The target is an SMI1/KNR4 family protein from Gammaproteobacteria.

Target sequence: MAKHNKSAMYKLNYKLVLRIIRDYFLIIKLPKDYTDYLAQTEVFFGETDFEFGGYFELEPLENIEEFNKDIQTGIYAPGFIAFGSDGGGEILAFDKSGKIYLLPLIGMSLNDAILIASSWHEFEQHILNP

Starting nanobody, numbered sequentially along its chain: QVQLVETGGGLVQAGGSLRLSCVASGGTSDINSMGWFRQAPGKERDFVAGITFVRGITYYQDSVKGRFTISRDNAKNTVYLQMNSLKPEDTAVYYCKAIVKTGRGPLSFDDVWGRGTLVTVSS

Predicted structure:
Amino acid sequence: MAKHNKSAMYKLNYKLVLRIIRDYFLIIKLPKDYTDYLAQTEVFFGETDFEFGGYFELEPLENIEEFNKDIQTGIYAPGFIAFGSDGGGEILAFDKSGKIYLLPLIGMSLNDAILIASSWHEFEQHILNP
Amino acid sequence: QVQLVETGGGLVQAGGSLRLSCVASGGTSDINSMGWFRQAPGKERDFVAGITFVRGITYYQDSVKGRFTISRDNAKNTVYLQMNSLKPEDTAVYYCKAIVKTGRGPLSFDDVWGRGTLVTVSS
């Protein structure tokens, strides 16, 4: 159970992949309305009334970089930053303009992104408080 | 732990059909999606089709849309790939993949792969 497998760490391609992921986060920043929300909330899950929204879970801000590294968003969906999931095989991600999409974990590709909100502000308005 | 076994590969003439099956066993309640990938000789493993388990949304590579159909039988923990109108360029080893939610630390998922089944499409 070694997350940093030694056999993969010395390959040149691995080093390039790590640099691409790091540069991705330096170029794409989380929207301010979302980081403001995270700074003021203790609620990291809920439901929305969007047709494709439903249940959602949010990654804490300190975990966003590791989350995207683990699911390799920077490789399979460049220009997106994942920030949550629906618990059912899709992740929630911002594009460069701050729109929110669902992306499938299996076979993640830009071509399969489903737009669900134009901003975090819009997404937040659809959250159903239990 | 989740294990995947593929069946249904074989030799078929162009224009023909095959149905692949992937049976999941082990901790199958943790699977959130399954799909098919393929690897042709000398090529990288490429996505073919996927299905998510809660919403049932299906996803396809553009080159197989309209010809391939992924489906799921929850009662048998089985995912199928119906391949119609097969072409020689569909020749590959087809791998089943599952995405499994883990209980470790931050929200995380593991990949589980089957051993693959060979599909050969002759002209």

All structures and effects on binding described here are computed predictions, not laboratory measurements.

## Trial 1: Position 33

The binder's S33, in CDR1, rests against target I106. What follows from swapping S to V at position 33?

The modelled interaction gets weaker, so the starting design remains the reference, the best so far. Valine reaches target G89 as well as I106, but its branched side chain may crowd this spot.

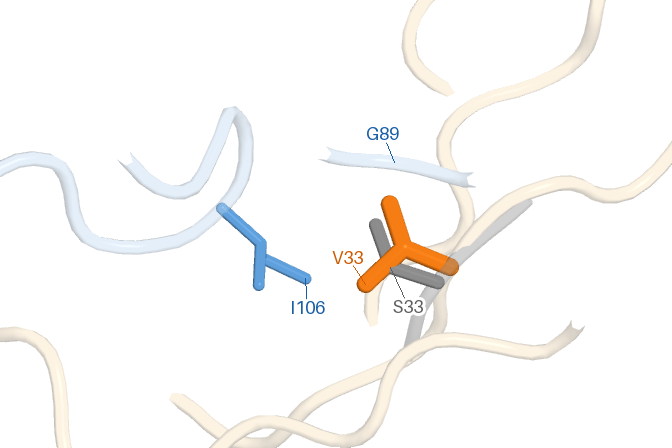
S to V at position 33, with the old side chain gray, the new one orange, and target G89 and I106 blue. Throughout, dashed lines are the polar contacts of just the one model drawn; the text goes by what most predictions agree on, which may be fewer bonds.

## Trial 2: Position 35

Binder G35 only grazes target I106. How does G to Q at position 35 fare?

The modelled interface deteriorates sharply. The variant cannot be placed reliably on the target, perhaps because glutamine needs room that is unavailable here.

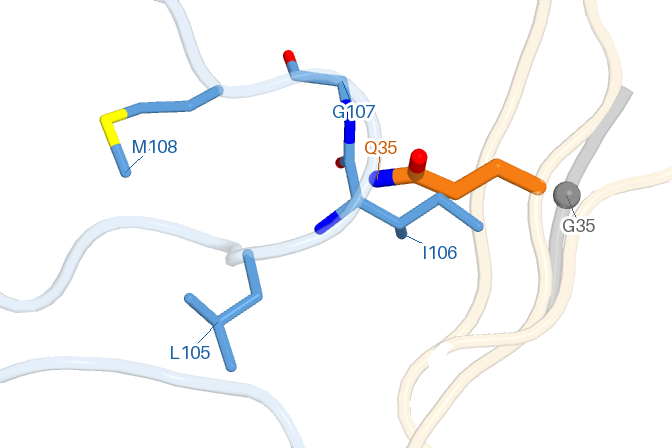
G to Q at position 35, overlaid on the reference pose, with target L105, I106, G107 and M108.

## Trial 3: Positions 53 and 107

Binder F53 brushes target G88, while binder L107 lies against target E59 and makes a backbone hydrogen bond to it. What comes of F to Y at position 53 with L to F at position 107?

The pair is predicted to bind more weakly. Tyrosine still only brushes G88, and phenylalanine keeps the E59 interactions while meeting target E66 and F67. These contacts do not explain the decline.

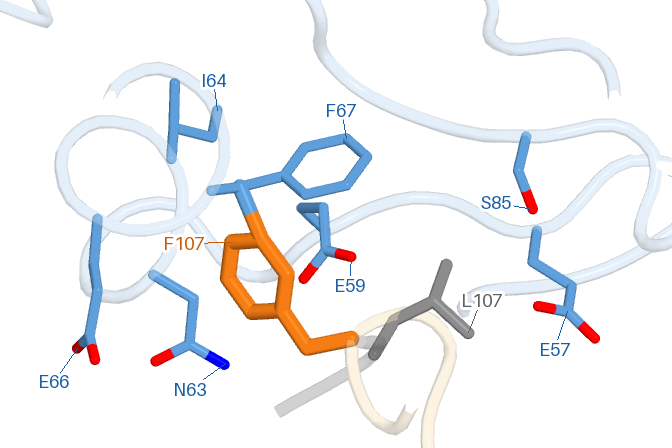
L to F at position 107, with target residues including E59, E66 and F67.

## Trial 4: Positions 52 and 59

In CDR2, T52 touches target G89 and E90 and hydrogen-bonds to the latter, while binder Y59 leans on target P104 and D112. What happens with T to L at position 52 and Y to D at position 59?

This variant is far inferior by the score and has no dependable placement. Leucine cannot supply threonine's hydroxyl, and aspartate brings negative charge toward an acidic surface. Either or both could be responsible.

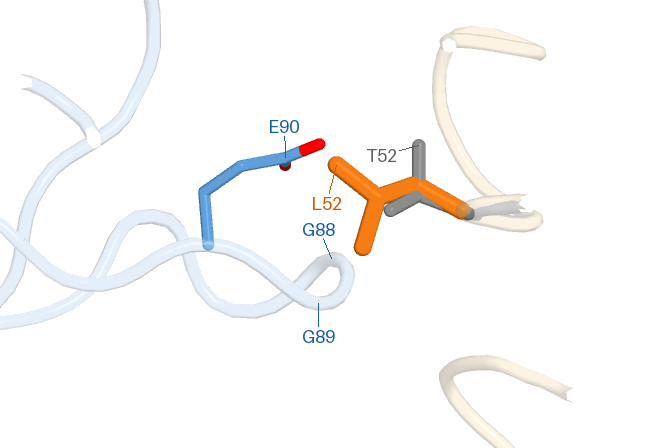
T to L at position 52, overlaid on the reference pose, with target G88, G89 and E90.

## Trial 5: Position 99

I99, in CDR3, sits against target L105 and I106. How does this hydrophobic patch receive I to W at position 99?

The swap is predicted to destabilize the complex greatly, leaving the binder's placement uncertain. Tryptophan is hydrophobic too, but its broad rings probably do not fit.

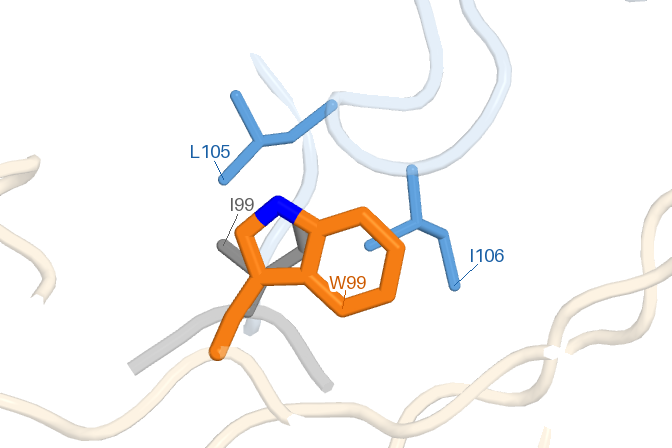
I to W at position 99, with target L105 and I106.

## Trial 6: Position 33

The reference is still the starting design, with its S33 against target I106. What about S to A at position 33?

The modelled interface improves, and this becomes the reference. Alanine keeps the I106 contact, and binder L107 gains contact with target G84 and S85. Given valine's result, the site seems to prefer a side chain both nonpolar and very small.

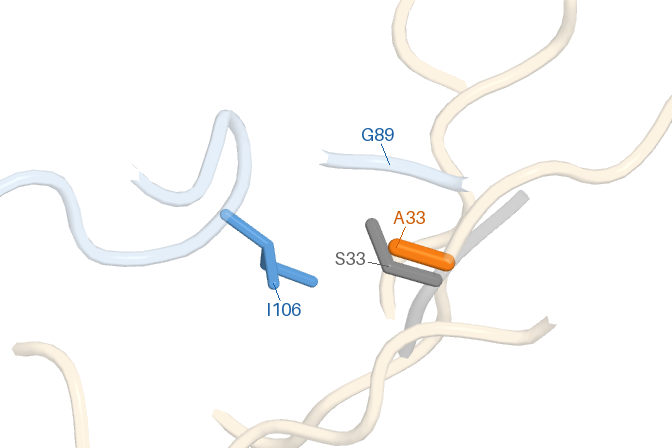
S to A at position 33, with target G89 and I106.

## Trial 7: Positions 32 and 54

Binder N32 and V54 both touch target G88. What is the effect of N to V at position 32 with V to I at position 54?

The design is predicted to bind more tightly, and both swaps carry forward. V32 spans target G88 and G89, while I54 adds a backbone-to-backbone hydrogen bond with G88. Elsewhere, binder Y59 now touches and hydrogen-bonds to target E90, and binder P106 leaves target E57. Together, the swaps may seat the binder better around this glycine-rich loop.

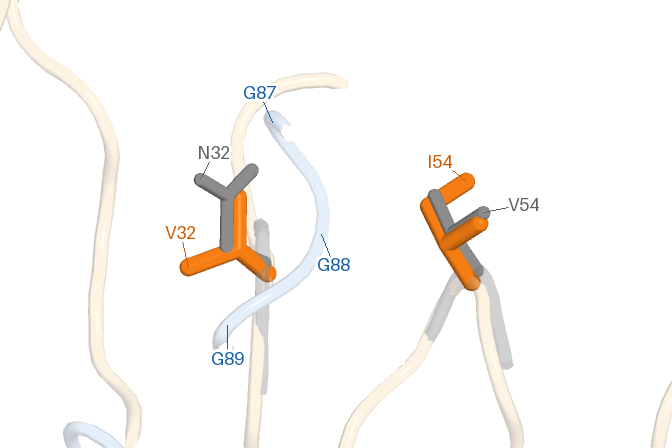
N to V at position 32 and V to I at position 54, with target G87, G88 and G89.

## Trial 8: Positions 55 and 106

Binder R55 forms a salt bridge with target D86, touches target F52 and L102, and hydrogen-bonds to the F52 backbone. Binder P106 meets target P60. Where do R to K at position 55 and P to T at position 106 lead?

The modelled interaction gets stronger, giving a new reference. Lysine keeps the salt bridge and packing but bonds to the backbone of target G53 instead. Threonine only skims target E59 and N63. The gain could reflect lysine's fit, a more relaxed CDR3 without proline, or both.

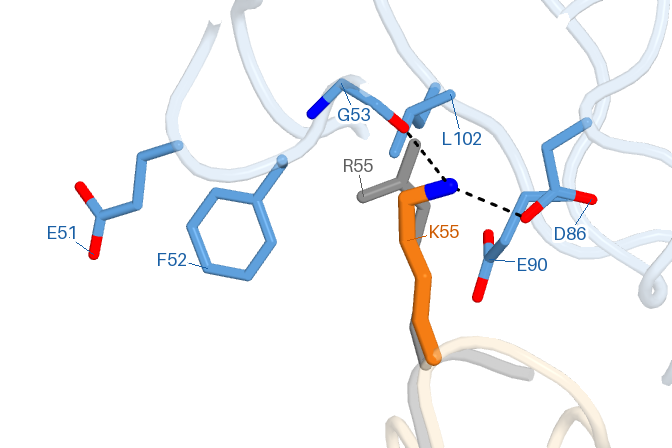
R to K at position 55, with target residues including F52, G53, D86 and L102.

## Trial 9: Position 104

R104, in CDR3, has no lasting contact with the target. What does R to I at position 104 do?

Predicted binding is about the same, and the reference stands. Isoleucine finds no steady partner either, which probably explains why losing the charge matters so little.

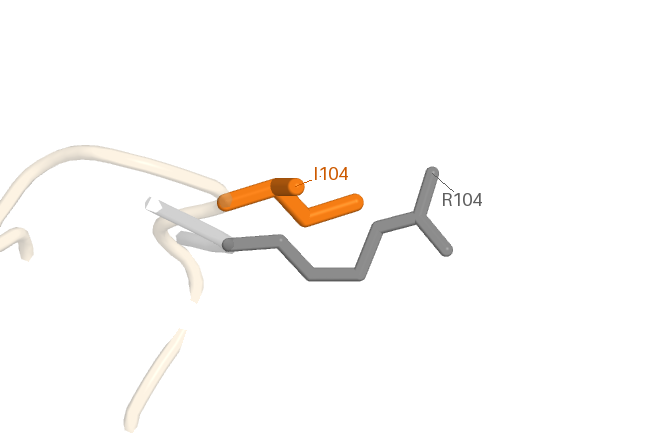
R to I at position 104, with no target residue near enough to draw.

## Trial 10: Positions 33 and 53

Binder A33 touches target I106, and binder F53 now shares a backbone hydrogen bond with target G88. How do A to D at position 33 and F to L at position 53 play out?

Binding is predicted to be much weaker. Aspartate touches target G89 and I106 and bonds to the I106 backbone. Leucine keeps the G88 bond and rests against that residue, but binder I54 loses its own bond there. Burying a charge beside I106 may cost more than a hydrogen bond repays, though neither swap is tested alone.

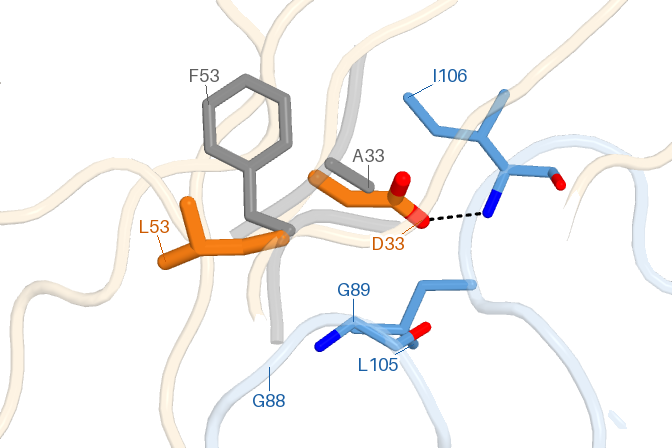
A to D at position 33 and F to L at position 53, with target G88, G89, L105 and I106.

## Trial 11: Positions 59 and 107

Binder Y59 lies across target E90, P104 and D112, bonding to E90. Binder L107 contacts target E57, E59, F67, G84 and S85. What results from Y to G at position 59 with L to V at position 107?

The modelled interface deteriorates. Glycine scarcely reaches D112, and valine keeps leucine's neighbours but not its backbone bond to E59. Despite new contacts elsewhere, binder F53 and I54 lose their bonds to target G88, and binder I57 leaves target F52. Removing the ring plausibly unsettles CDR2, although valine may contribute.

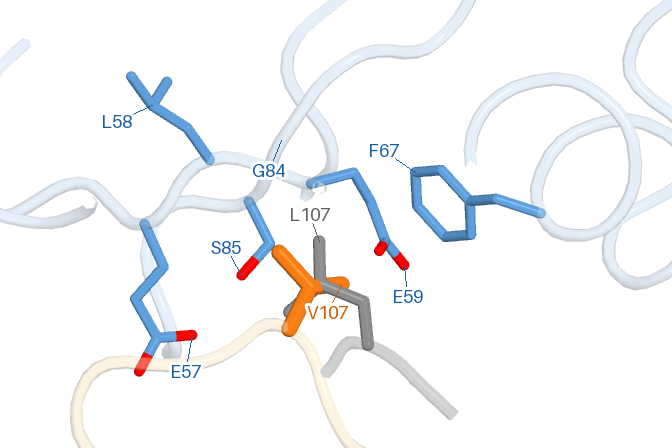
L to V at position 107, with target residues including E57, E59, F67, G84 and S85.

## Trial 12: Position 57

Binder I57 nestles against target F52 and I114. How does I to L at position 57 compare?

The modelled interaction holds roughly level, so the reference keeps isoleucine. Leucine touches F52 but not I114, suggesting that the latter contact is dispensable.

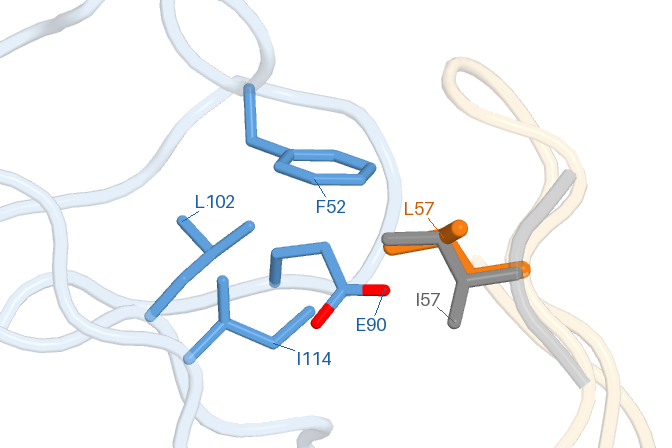
I to L at position 57, with target F52, E90, L102 and I114.

## Trial 13: Position 105

Binder G105 has no consistent partner on the target. What happens on swapping G to R at position 105?

By the score, little changes, and the swap is not kept. Arginine merely grazes target P60 and probably stays mostly in solvent.

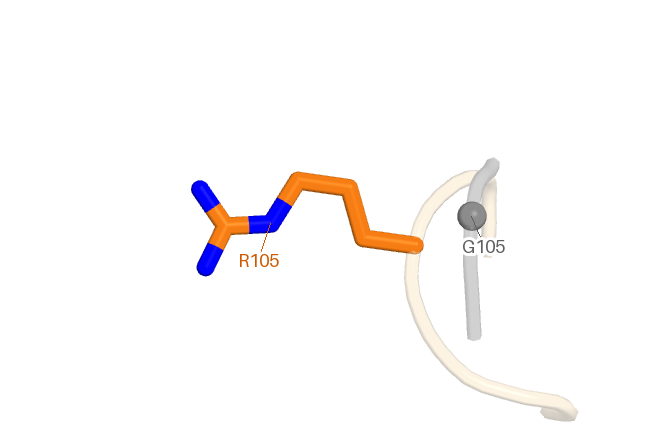
G to R at position 105, with no target residue close enough to show.

## Trial 14: Positions 52 and 99

Binder T52 touches target G89 and bonds to target E90, while binder I99 covers target L105 and I106. What do T to I at position 52 and I to T at position 99 bring?

Together they are predicted to destabilize the complex severely. I52 keeps threonine's packing without its hydrogen bond, and T99 touches only L105. The CDR2 backbone bonds to target G88 disappear, and new interactions, including a salt bridge from binder K55 to E90, fail to compensate. The lost hydroxyl and reduced hydrophobic cover are both plausible causes.

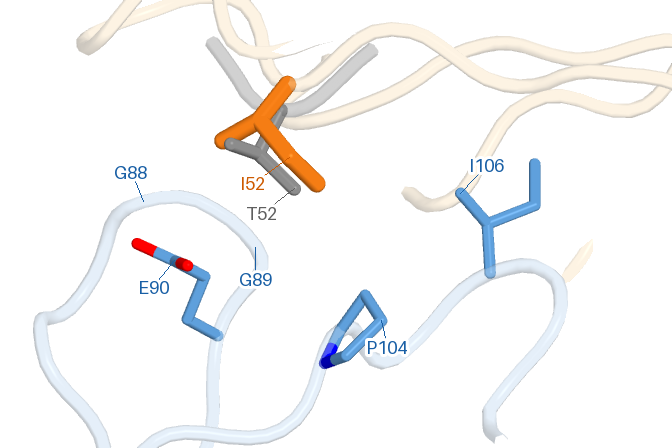
T to I at position 52, with target G88, G89, E90, P104 and I106.

## Trial 15: Position 59

Binder Y59 hydrogen-bonds to target E90 and also rests on target P104 and D112. What is the outcome of Y to F at position 59?

The variant is inferior by the score. Its ring still meets P104 and D112 but no longer engages E90. Binder F47 also loses target I106, and binder I54 its bond to target G88. Since only a hydroxyl is removed, its bond to E90 likely helps position the binder.

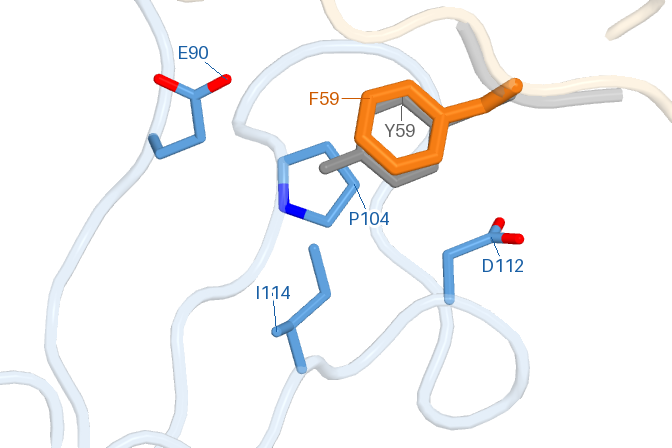
Y to F at position 59, with target E90, P104, D112 and I114.

## Trial 16: Position 32

Binder V32 lies over target G88 and G89. How does V to A at position 32 turn out?

It is predicted to bind about as tightly, and the reference stays. Alanine touches only G88, and binder I54 loses its backbone bond there, so neither valine's bulk nor that bond seems essential.

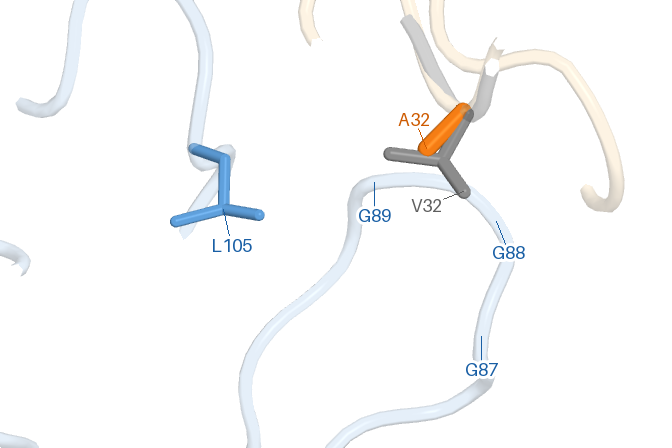
V to A at position 32, with target G87, G88, G89 and L105.

## The resulting design

The best design is the reference from trial 8, far superior to the start by the score and with a confidently predicted interface. It carries N to V at position 32, S to A at position 33, V to I at position 54, R to K at position 55 and P to T at position 106.

Final sequence: QVQLVETGGGLVQAGGSLRLSCVASGGTSDIVAMGWFRQAPGKERDFVAGITFIKGITYYQDSVKGRFTISRDNAKNTVYLQMNSLKPEDTAVYYCKAIVKTGRGTLSFDDVWGRGTLVTVSS

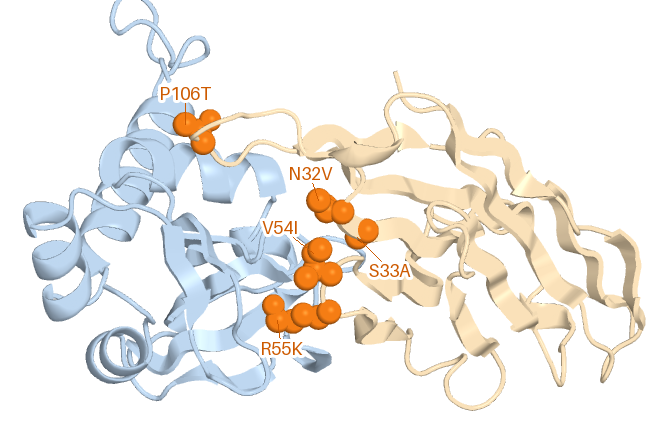
The final complex, with the target pale blue, the binder pale orange, and side chains that differ from the start as orange spheres.

## What the target wants

Around target L105 and I106, the predictions favor closely fitted nonpolar cover from binder A33, F37, F47, I99 and F109. Small residues suit binder positions 33 and 35, and isoleucine fares best among those tried at 99.

Along target D86 to E90, they favor hydroxyls on binder T52 and Y59 for E90, a positive charge at binder position 55 for D86, and a CDR2 backbone close to G88. In CDR3, K101 pairs with target E57 and L107 rests by target E59 and F67, though neither is tested alone. Binder positions 32, 57, 104 and 105 tolerate some variation.

The predictions disfavor added bulk at binder positions 33, 35 and 99, removal of the hydroxyl at 59 and probably at 52, and possibly negative charge at 33 or 59.